Reading the interface between a minibinder and a bacterial lipocalin-like protein

The surface this binder covers is made mostly of loops, with a little helix and strand alongside. It is rich in serine, asparagine and glycine and dotted with acidic side chains. It belongs to a bacterial lipocalin-like domain-containing protein, and the minibinder has 64 residues, arranged as two helices joined by a loop. Every structure and outcome here is computed, and none comes from a binding measurement.

Target sequence: MKTRLYLGFLVMLSFSLMSTTCDTDDDVVIDNSQTIAEIKDIAETNTWRITSYVDSGQDETNDFNNYTFTFADGGTVTASNGTDQVQGTWSVTDSSNSNDDSSSDDDIDFTISFNVPNTSNFFDLNDDWDIISYSSTTISLQDVSGGNGGTDTLVFQRNN

Starting binder: VNFFERIIYRRILKYLEREHEKLYKRYKYLKKSKDASPEEFMYVYRRYKLYRHLIRFYEKLLAQ

Computed backbone of the complex, before any changes:
């Protein structure tokens, strides 16, 4: 009596991990330019809303209610709620860490810089955000303060 | 908003703006510091956010 299919899957899982390790003598240079171009194309498509913003452990998502974000080709970001409009710059860049030459180091920054005083809620979004994940509908960002601020998170969801 | 209310509100706003700037500097320092207590950080953080809200409130009153 046989459970050959299940045993085959378990062996294939172990084989995949071993094959990945053995086959990569790590002579491949990772070029982030295609990933950066993909992220830029995603961000430039349609408008976005903030569905999650955590600042210093506090959920501040409601500060951005009813604002739509447009990431324009050419580096302008605009947030509007129909009556108020705020502008700034955005970019997606390779932030390669000089202390770590590993080709698995995929540091890509999503930088946001609104032209606002520090009395504006949009001032809090100004940062070099680390990209945690992205898809055609969702861009998930984080920033680690290294201190009492902990980890900030920022999630954009596409409007459609 | 009458003339006397404007005088009072402008004084309040100037005080709030001055205190908010002090809170911002302290907040920015504490956010990246491991040496300050989390309780001091949260106190400064909450007051920084509160004063931002209060500044906006009085700005709207003065805009009427």
């Amino acid at each position: 009596m046989k459970t050959r299919l299940y045993l085959g899957f378990l062996v294939m899982l172990s084989f995949s991990l071993m094959s990945t390790t053995c086959d990569t003598d790590d002579d491949v240079v990772i070029d982030n330019s295609q990933t950066i171009a993909e992220i830029k194309d995603i961000a430039e498509t349609n408008t976005w809303r903030i569905t999650s913003y955590v600042d210093s452990g506090q959920d501040e998502t409601n500060d951005f209610n009813n604002y739509t974000f447009t990431f324009a080709d050419g580096g302008t970001v605009t947030a509007s709620n129909g009556t108020d409009q705020v502008q700034g710059t955005w970019s997606v860049t390779d932030s390669s860490n000089s202390n770590d030459d590993s080709s698995s180091d995929d540091d890509i920054d999503f930088t946001i810089s609104f032209n606002v005083p520090n009395t504006s809620n949009f001032f809090d979004l100004n940062d070099d955000w680390d990209i945690i994940s992205y898809s055609s509908t969702t861009i998930s960002l984080q920033d680690v303060s290294g201190g009492n601020g902990g980890t900030d998170t920022l999630v954009f969801q596409r409007n459609n | 908003v009458n003339f006397f209310e404007r005088i009072i509100y402008r004084r309040i706003l100037k005080y709030l703006e001055r205190e908010h700037e002090k809170l911002y500097k302290r907040y920015k320092y504490l956010k990246k510091s491991k040496d300050a207590s989390p309780e001091e950080f949260m106190y400064v953080y909450r007051r920084y956010k509160l004063y931002r809200h209060l500044i906006r409130f009085y700005e709207k009153l003065l805009a009427q």

In the starting model, the binder's first helix runs from target N118 and F123 toward the target loop spanning S145 to G149, which also meets the binder's own loop. The second helix lies across target D55 to E60 and N118 to D124. In each round, a script makes substitutions in the running best, and the variant is compared with that design.

Problem: In round 1, what follows from R to T at position 56, in the binder's second helix?

Solution: Computed binding goes down sharply. Binder R56 hydrogen bonds to the backbone of target T119 and to N121, while resting against S120 and N121. With threonine, the model cannot place the binder reliably. The short, branched side chain probably cannot reach these partners.

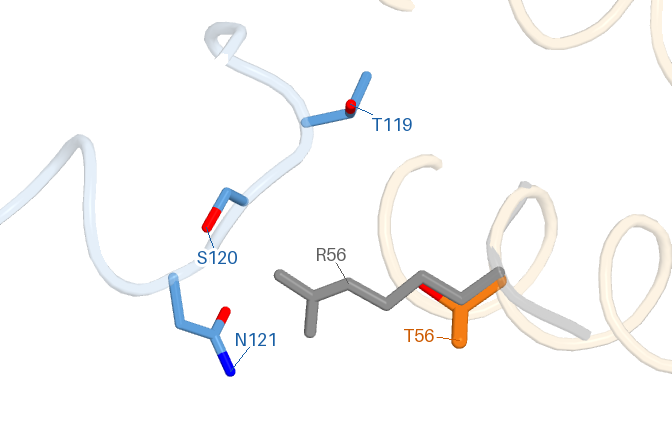
R to T at position 56, overlaid on the earlier pose near target T119, S120 and N121, with the old side chain gray, the new one orange and target residues blue. Each close-up shows one of several predicted models, with close polar atoms joined by dashes; only those that persist from model to model count as bonds in the text.

Problem: Round 2 combines K to N at position 49 with R to S at position 56. How does the pair fare?

Solution: The variant is a far poorer predicted binder. Binder K49, also in the second helix, forms salt bridges with target D55 and D124. Both substitutions replace a long, positive side chain with a short, neutral one, and no dependable pose emerges. Their separate effects are unknown.

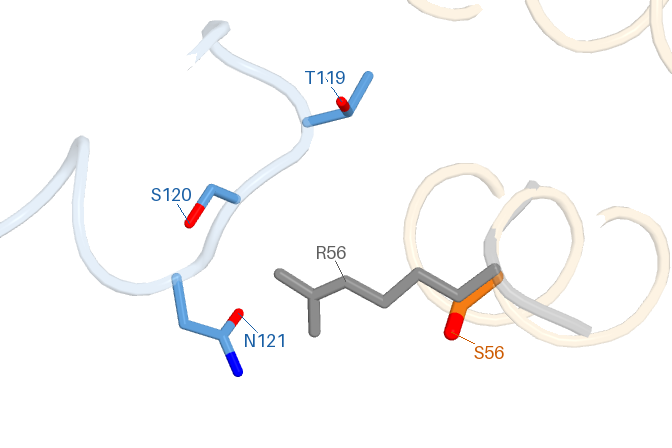
R to S at position 56, overlaid on the earlier pose near target T119, S120 and N121.

Problem: What comes of S to N at position 33, in the binder's loop, together with R to Q at position 56 in round 3?

Solution: The pair is predicted to be very damaging. Binder Q56 keeps the hydrogen bond to the target T119 backbone but loses S120 and N121. Where binder S33 hydrogen bonded to target N148, N33 only grazes G146 to N148, and binder K31 loses its hold on target N148 and G149. New contacts, from binder P38 to target N148 and binder K49 to target E60, apparently do not compensate.

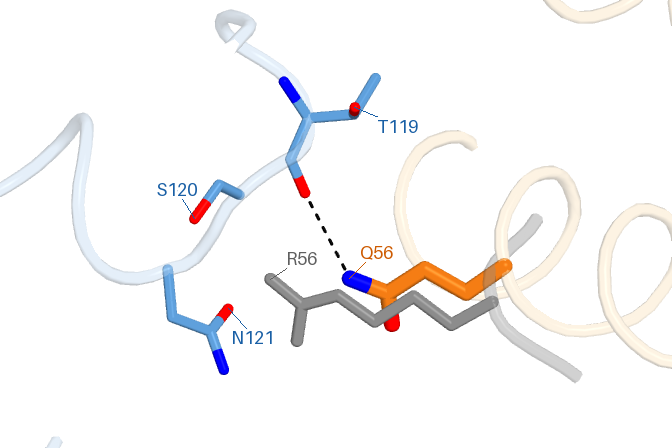
R to Q at position 56, with target T119, S120 and N121.

Problem: Round 4 makes Y to F at position 24, in the first helix. What is the effect?

Solution: Computed binding goes up, and this variant becomes the running best. Both rings sit against target N118 and F123, so the contacts do not explain the gain. One possibility is that the tyrosine hydroxyl, with no hydrogen bond to the target, was costly to shield from water. F24 is carried into all later rounds.

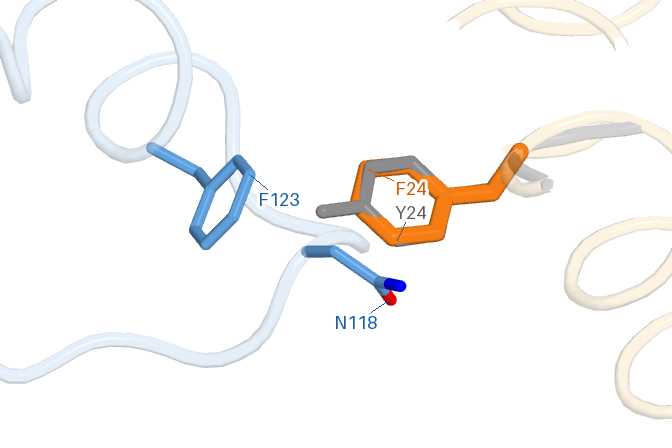
Y to F at position 24, with target N118 and F123.

Problem: How does R to Q at position 52, in the second helix, play out in round 5?

Solution: The design is much less likely to bind, by the model. Binder R52 hydrogen bonds to the backbones of target N118 and S120, and to N121. It also lies along T119 to N121 and forms a salt bridge with D124. Glutamine is shorter and uncharged, so it probably cannot maintain this network, and the binder's placement becomes uncertain.

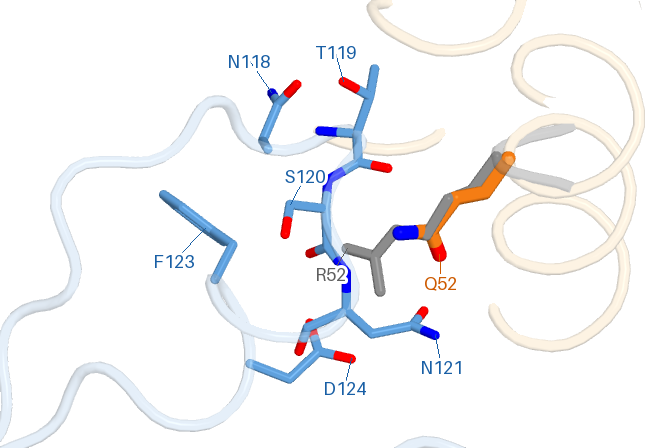
R to Q at position 52, overlaid on the earlier pose near target N118 to N121, F123 and D124.

Problem: In round 6, what does R to Q at position 56 do by itself?

Solution: Computed binding drops steeply. In the running best, binder R56 hydrogen bonds to target N121, whereas the glutamine variant has no trustworthy pose. This substitution could therefore have been enough to account for round 3.

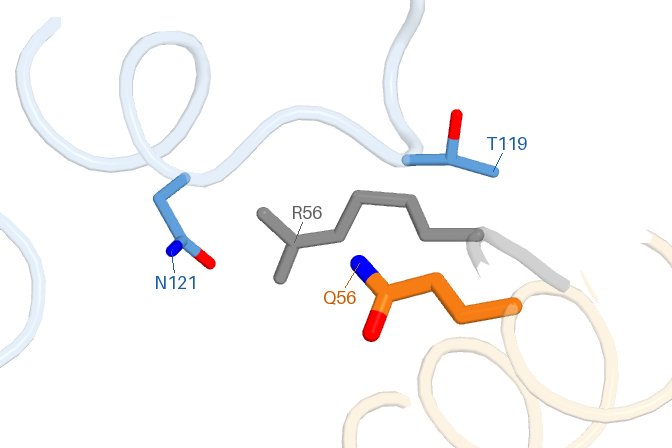
R to Q at position 56, with target T119 and N121.

Problem: And what about Y at that site, with R to Y at position 56 in round 7?

Solution: This is predicted to be severely damaging. The arginine's hydrogen bond to target N121 gives way to an unresolved binding mode. Tyrosine is large and can donate a hydrogen bond, so size alone seems insufficient. Arginine's flexible reach or its charge may be what counts.

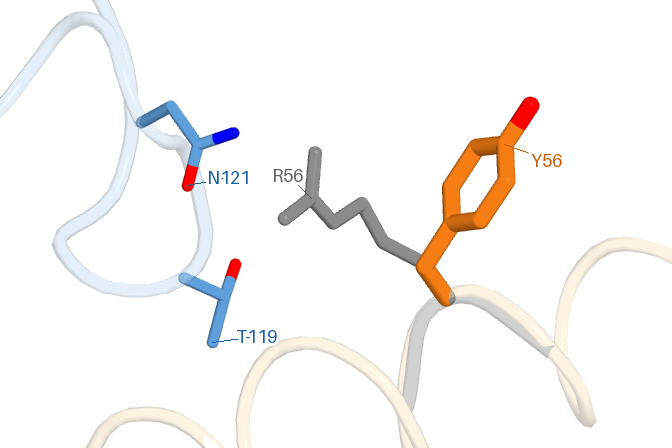
R to Y at position 56, overlaid on the earlier pose near target T119 and N121.

Problem: Round 8 brings R to Y at position 52. How does the design respond?

Solution: It becomes a much poorer predicted binder, with no settled position on the target. A rigid ring with a single hydroxyl is unlikely to reproduce arginine's spread of hydrogen bonds along target N118 to N121, and it offers no positive charge to D124.

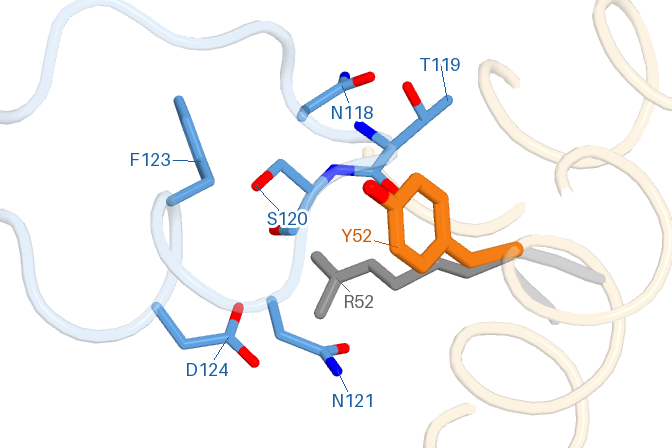
R to Y at position 52, overlaid on the earlier pose near target N118 to N121, F123 and D124.

Problem: What happens in round 9 with L to F at position 50, in the second helix?

Solution: The substitution is predicted to be tolerated, with about the same outcome as the running best. Neither side chain makes lasting contact with the target, which probably explains the indifference to a larger hydrophobic group. L50 stays.

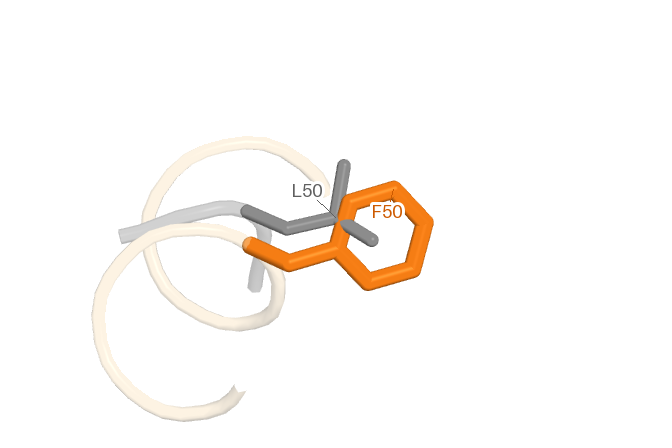
R-groups at position 50 for the L to F substitution, with no target residue near enough to draw.

Problem: Where does R to N at position 52 lead in round 10?

Solution: Computed binding falls a long way, and the model finds no convincing pose. Asparagine carries an amide like glutamine's on an even shorter arm. It presumably falls short of the target N118 and S120 backbones, and it cannot replace the salt bridge to D124.

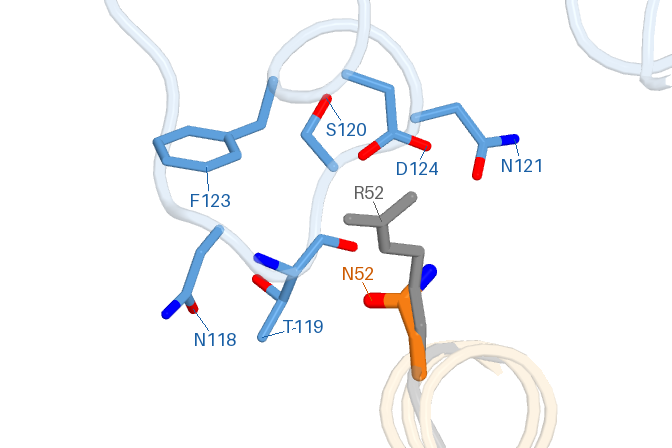
R to N at position 52, overlaid on the earlier pose near target N118 to N121, F123 and D124.

Problem: Round 11 takes S to N at position 33 alone. What results?

Solution: Computed binding is essentially level, and S33 is retained. Binder N33 keeps a backbone hydrogen bond with target N148, although the backbone-to-backbone link seen with serine is gone. Main-chain contact may leave some freedom in the side chain. This result also points to position 56 as the main cause of the drop in round 3.

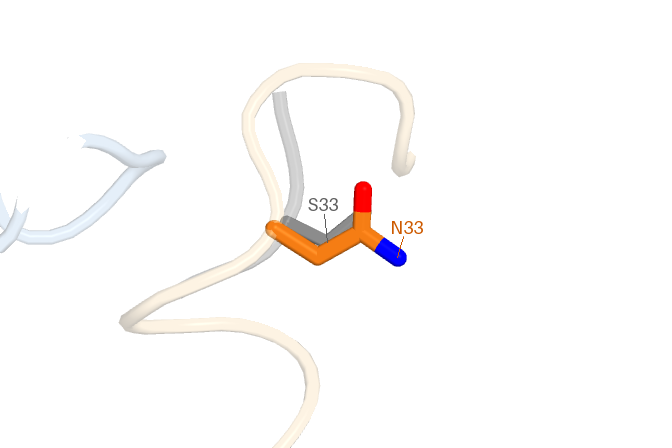
S to N at position 33, with no target residue near enough to draw.

Problem: In round 12, what is the outcome of R to S at position 52?

Solution: By the model, the variant is far less likely to bind. Serine's small side chain would leave empty the space that arginine fills along target T119 to N121, with nothing to reach D124. No reliable arrangement of the complex is found.

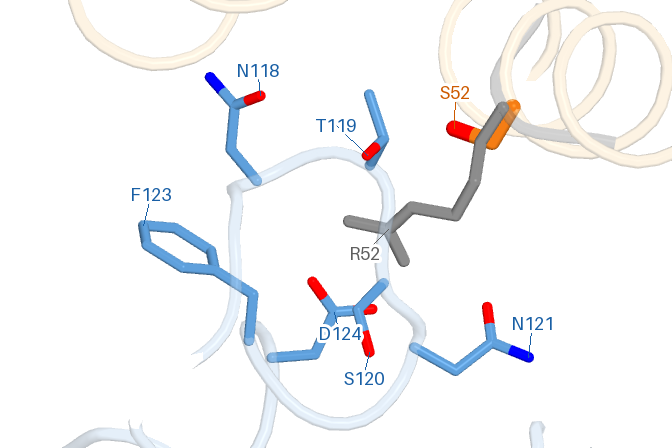
R to S at position 52, overlaid on the earlier pose near target N118 to N121, F123 and D124.

Problem: Round 13 pairs L to I at position 30, in the first helix, with K to Q at position 49. What do they do together?

Solution: They are predicted to be heavily damaging, leaving the pose in doubt. Binder L30 makes a backbone hydrogen bond with target N148, and binder K49 pairs with target D55 and D124. Losing charge beside these acids is a plausible cause, but isoleucine's branching could also disturb the helix. Neither substitution is tested alone.

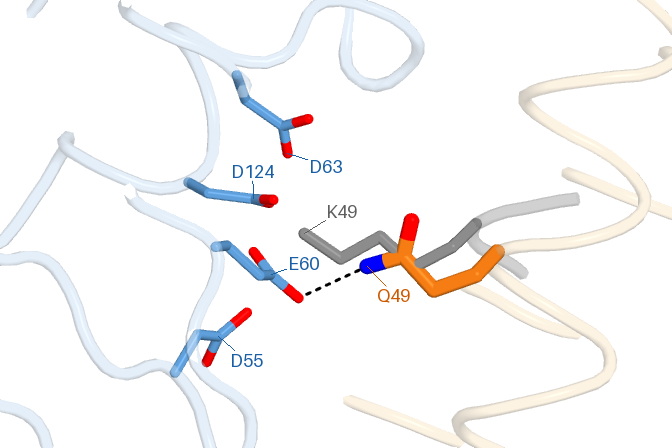
K to Q at position 49, with target D55, E60, D63 and D124.

Problem: What does Y to W at position 27, in the first helix, bring in round 14?

Solution: The variant is about as likely to bind as before, by the model. Tyrosine and tryptophan both merely brush target D55 and S56, so the larger ring appears to find nothing more to hold. The running best keeps Y27.

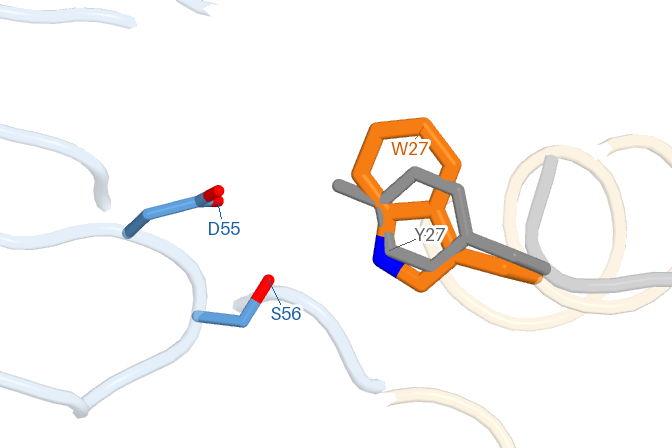
Y to W at position 27, with target D55 and S56.

Problem: How does round 15 turn out, with R to H at position 52?

Solution: Computed binding goes down by a wide margin, and the binder has no well-defined placement. Histidine has nitrogen donors, but it is compact and mostly neutral at physiological pH. It probably cannot connect the target's N118 and S120 backbones with D124 as arginine does.

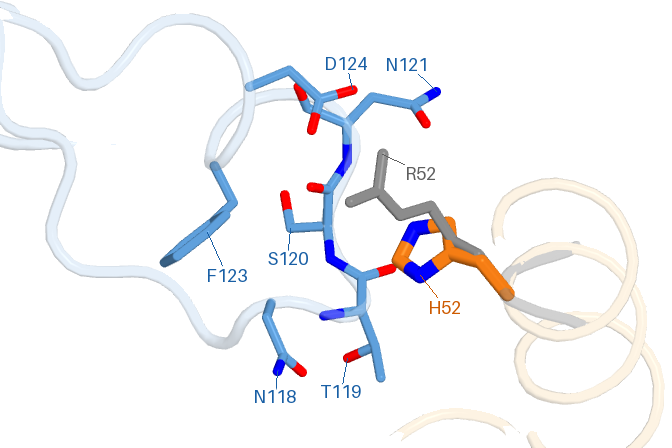
R to H at position 52, overlaid on the earlier pose near target N118 to N121, F123 and D124.

Problem: Round 16 makes S to D at position 37, in the binder's loop. What changes?

Solution: The substitution is predicted to be roughly neutral and is not adopted. Either residue has only glancing contact with target N148, and binder Y45 stops resting on target D55 at no evident cost. The added negative charge may be far enough from the target's acids to matter little.

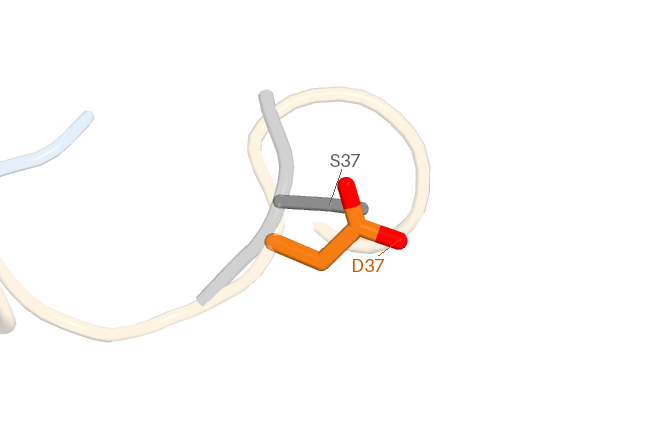
S to D at position 37, with no target residue near enough to draw.

Problem: What follows in round 17 from Y to F at position 45 and R to F at position 46, both in the second helix?

Solution: The pair is predicted to be advantageous, and both substitutions enter the running best. Binder F45 still lies on target D55, S56 and Q58, but gives up tyrosine's hydrogen bonds to the D55 backbone and E60. Binder F46 settles against target Q58, which R46 hardly reached. Meanwhile, binder K49 gains a salt bridge with target E60, and binder R52 stops packing against target N121 while keeping its hydrogen bond there. Fuller coverage of Q58 and the new charge pairing may outweigh the losses, though neither substitution can be credited alone.

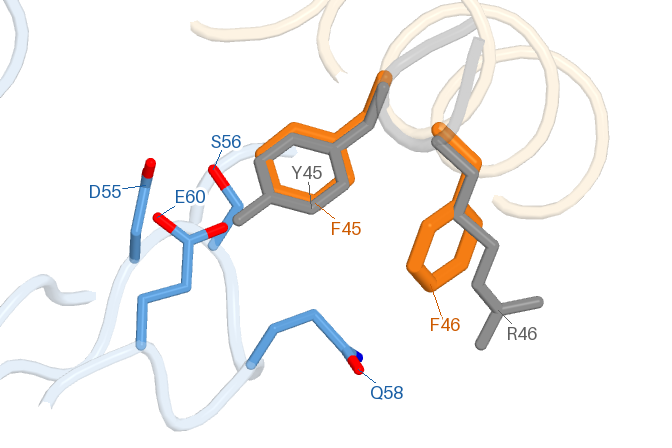
Y to F at position 45 and R to F at position 46, with target D55, S56, Q58 and E60.

Problem: Round 18 joins H to L at position 20, in the first helix, with R to N at position 52. How does this variant compare?

Solution: It is a far poorer predicted binder and lacks a credible pose. Binder H20 rests on target N118 and T119, next to the network around binder R52. Asparagine at 52 caused a large predicted loss by itself in round 10, so little can be learned here about leucine at 20.

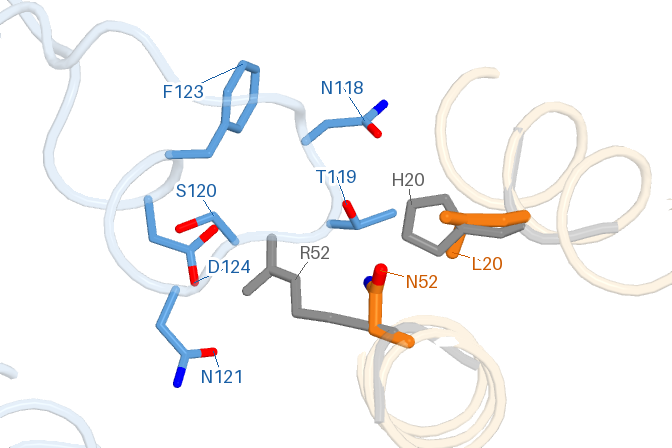
R to N at position 52 and H to L at position 20, overlaid on the earlier pose near target N118 to N121, F123 and D124.

Problem: In round 19, what does R to Q at position 56 do with F45 and F46 present?

Solution: Computed binding goes down drastically. Here binder R56 hydrogen bonds to the target T119 backbone and N121 and leans on S120, while glutamine leaves the model unsure where the binder sits. The gain from round 17 apparently cannot make up for this arginine.

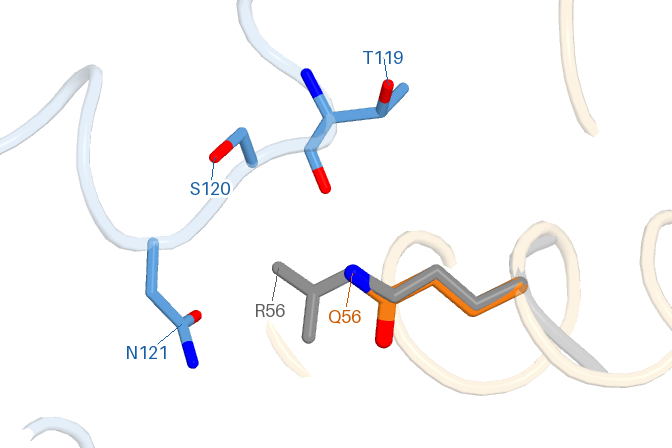
R to Q at position 56, overlaid on the earlier pose near target T119, S120 and N121.

The best design overall comes from round 17 and carries Y to F at position 24, Y to F at position 45 and R to F at position 46. It is a better predicted binder than the start, and its interface is modelled with confidence.

Final binder: VNFFERIIYRRILKYLEREHEKLFKRYKYLKKSKDASPEEFMYVFFRYKLYRHLIRFYEKLLAQ

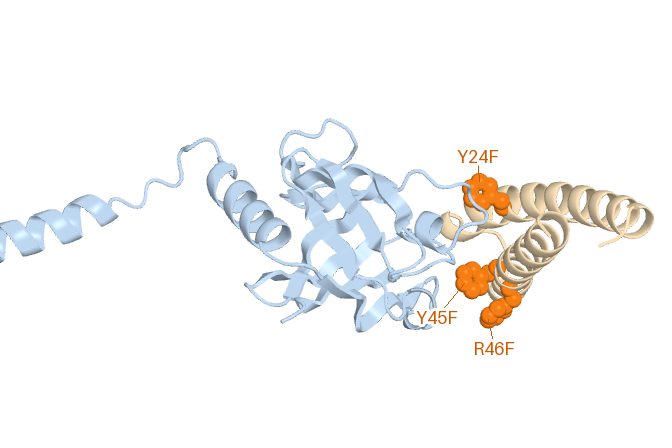
The final complex, with the target pale blue, the binder pale orange and the side chains that differ from the start as orange spheres.

For this target, the predictions favor arginine at binder positions 52 and 56, where long, positive side chains donate hydrogen bonds along target N118 to N121 and R52 reaches D124. Every replacement tried brings a large predicted loss, so shorter polar residues and tyrosine are best avoided at both. Lysine at binder position 49 looks worth keeping for target D55, E60 and D124, although it is only ever changed alongside another residue. Binder K31, never substituted, similarly pairs with target D55 and D152 and joins the binder's loop in holding the target around N148.

Around these polar contacts, the predictions favor phenylalanine: at binder position 24 against target N118 and F123, and at 45 and 46 together over target D55, S56 and Q58. The substitutions tried at binder positions 27, 33, 37 and 50 make little predicted difference on their own.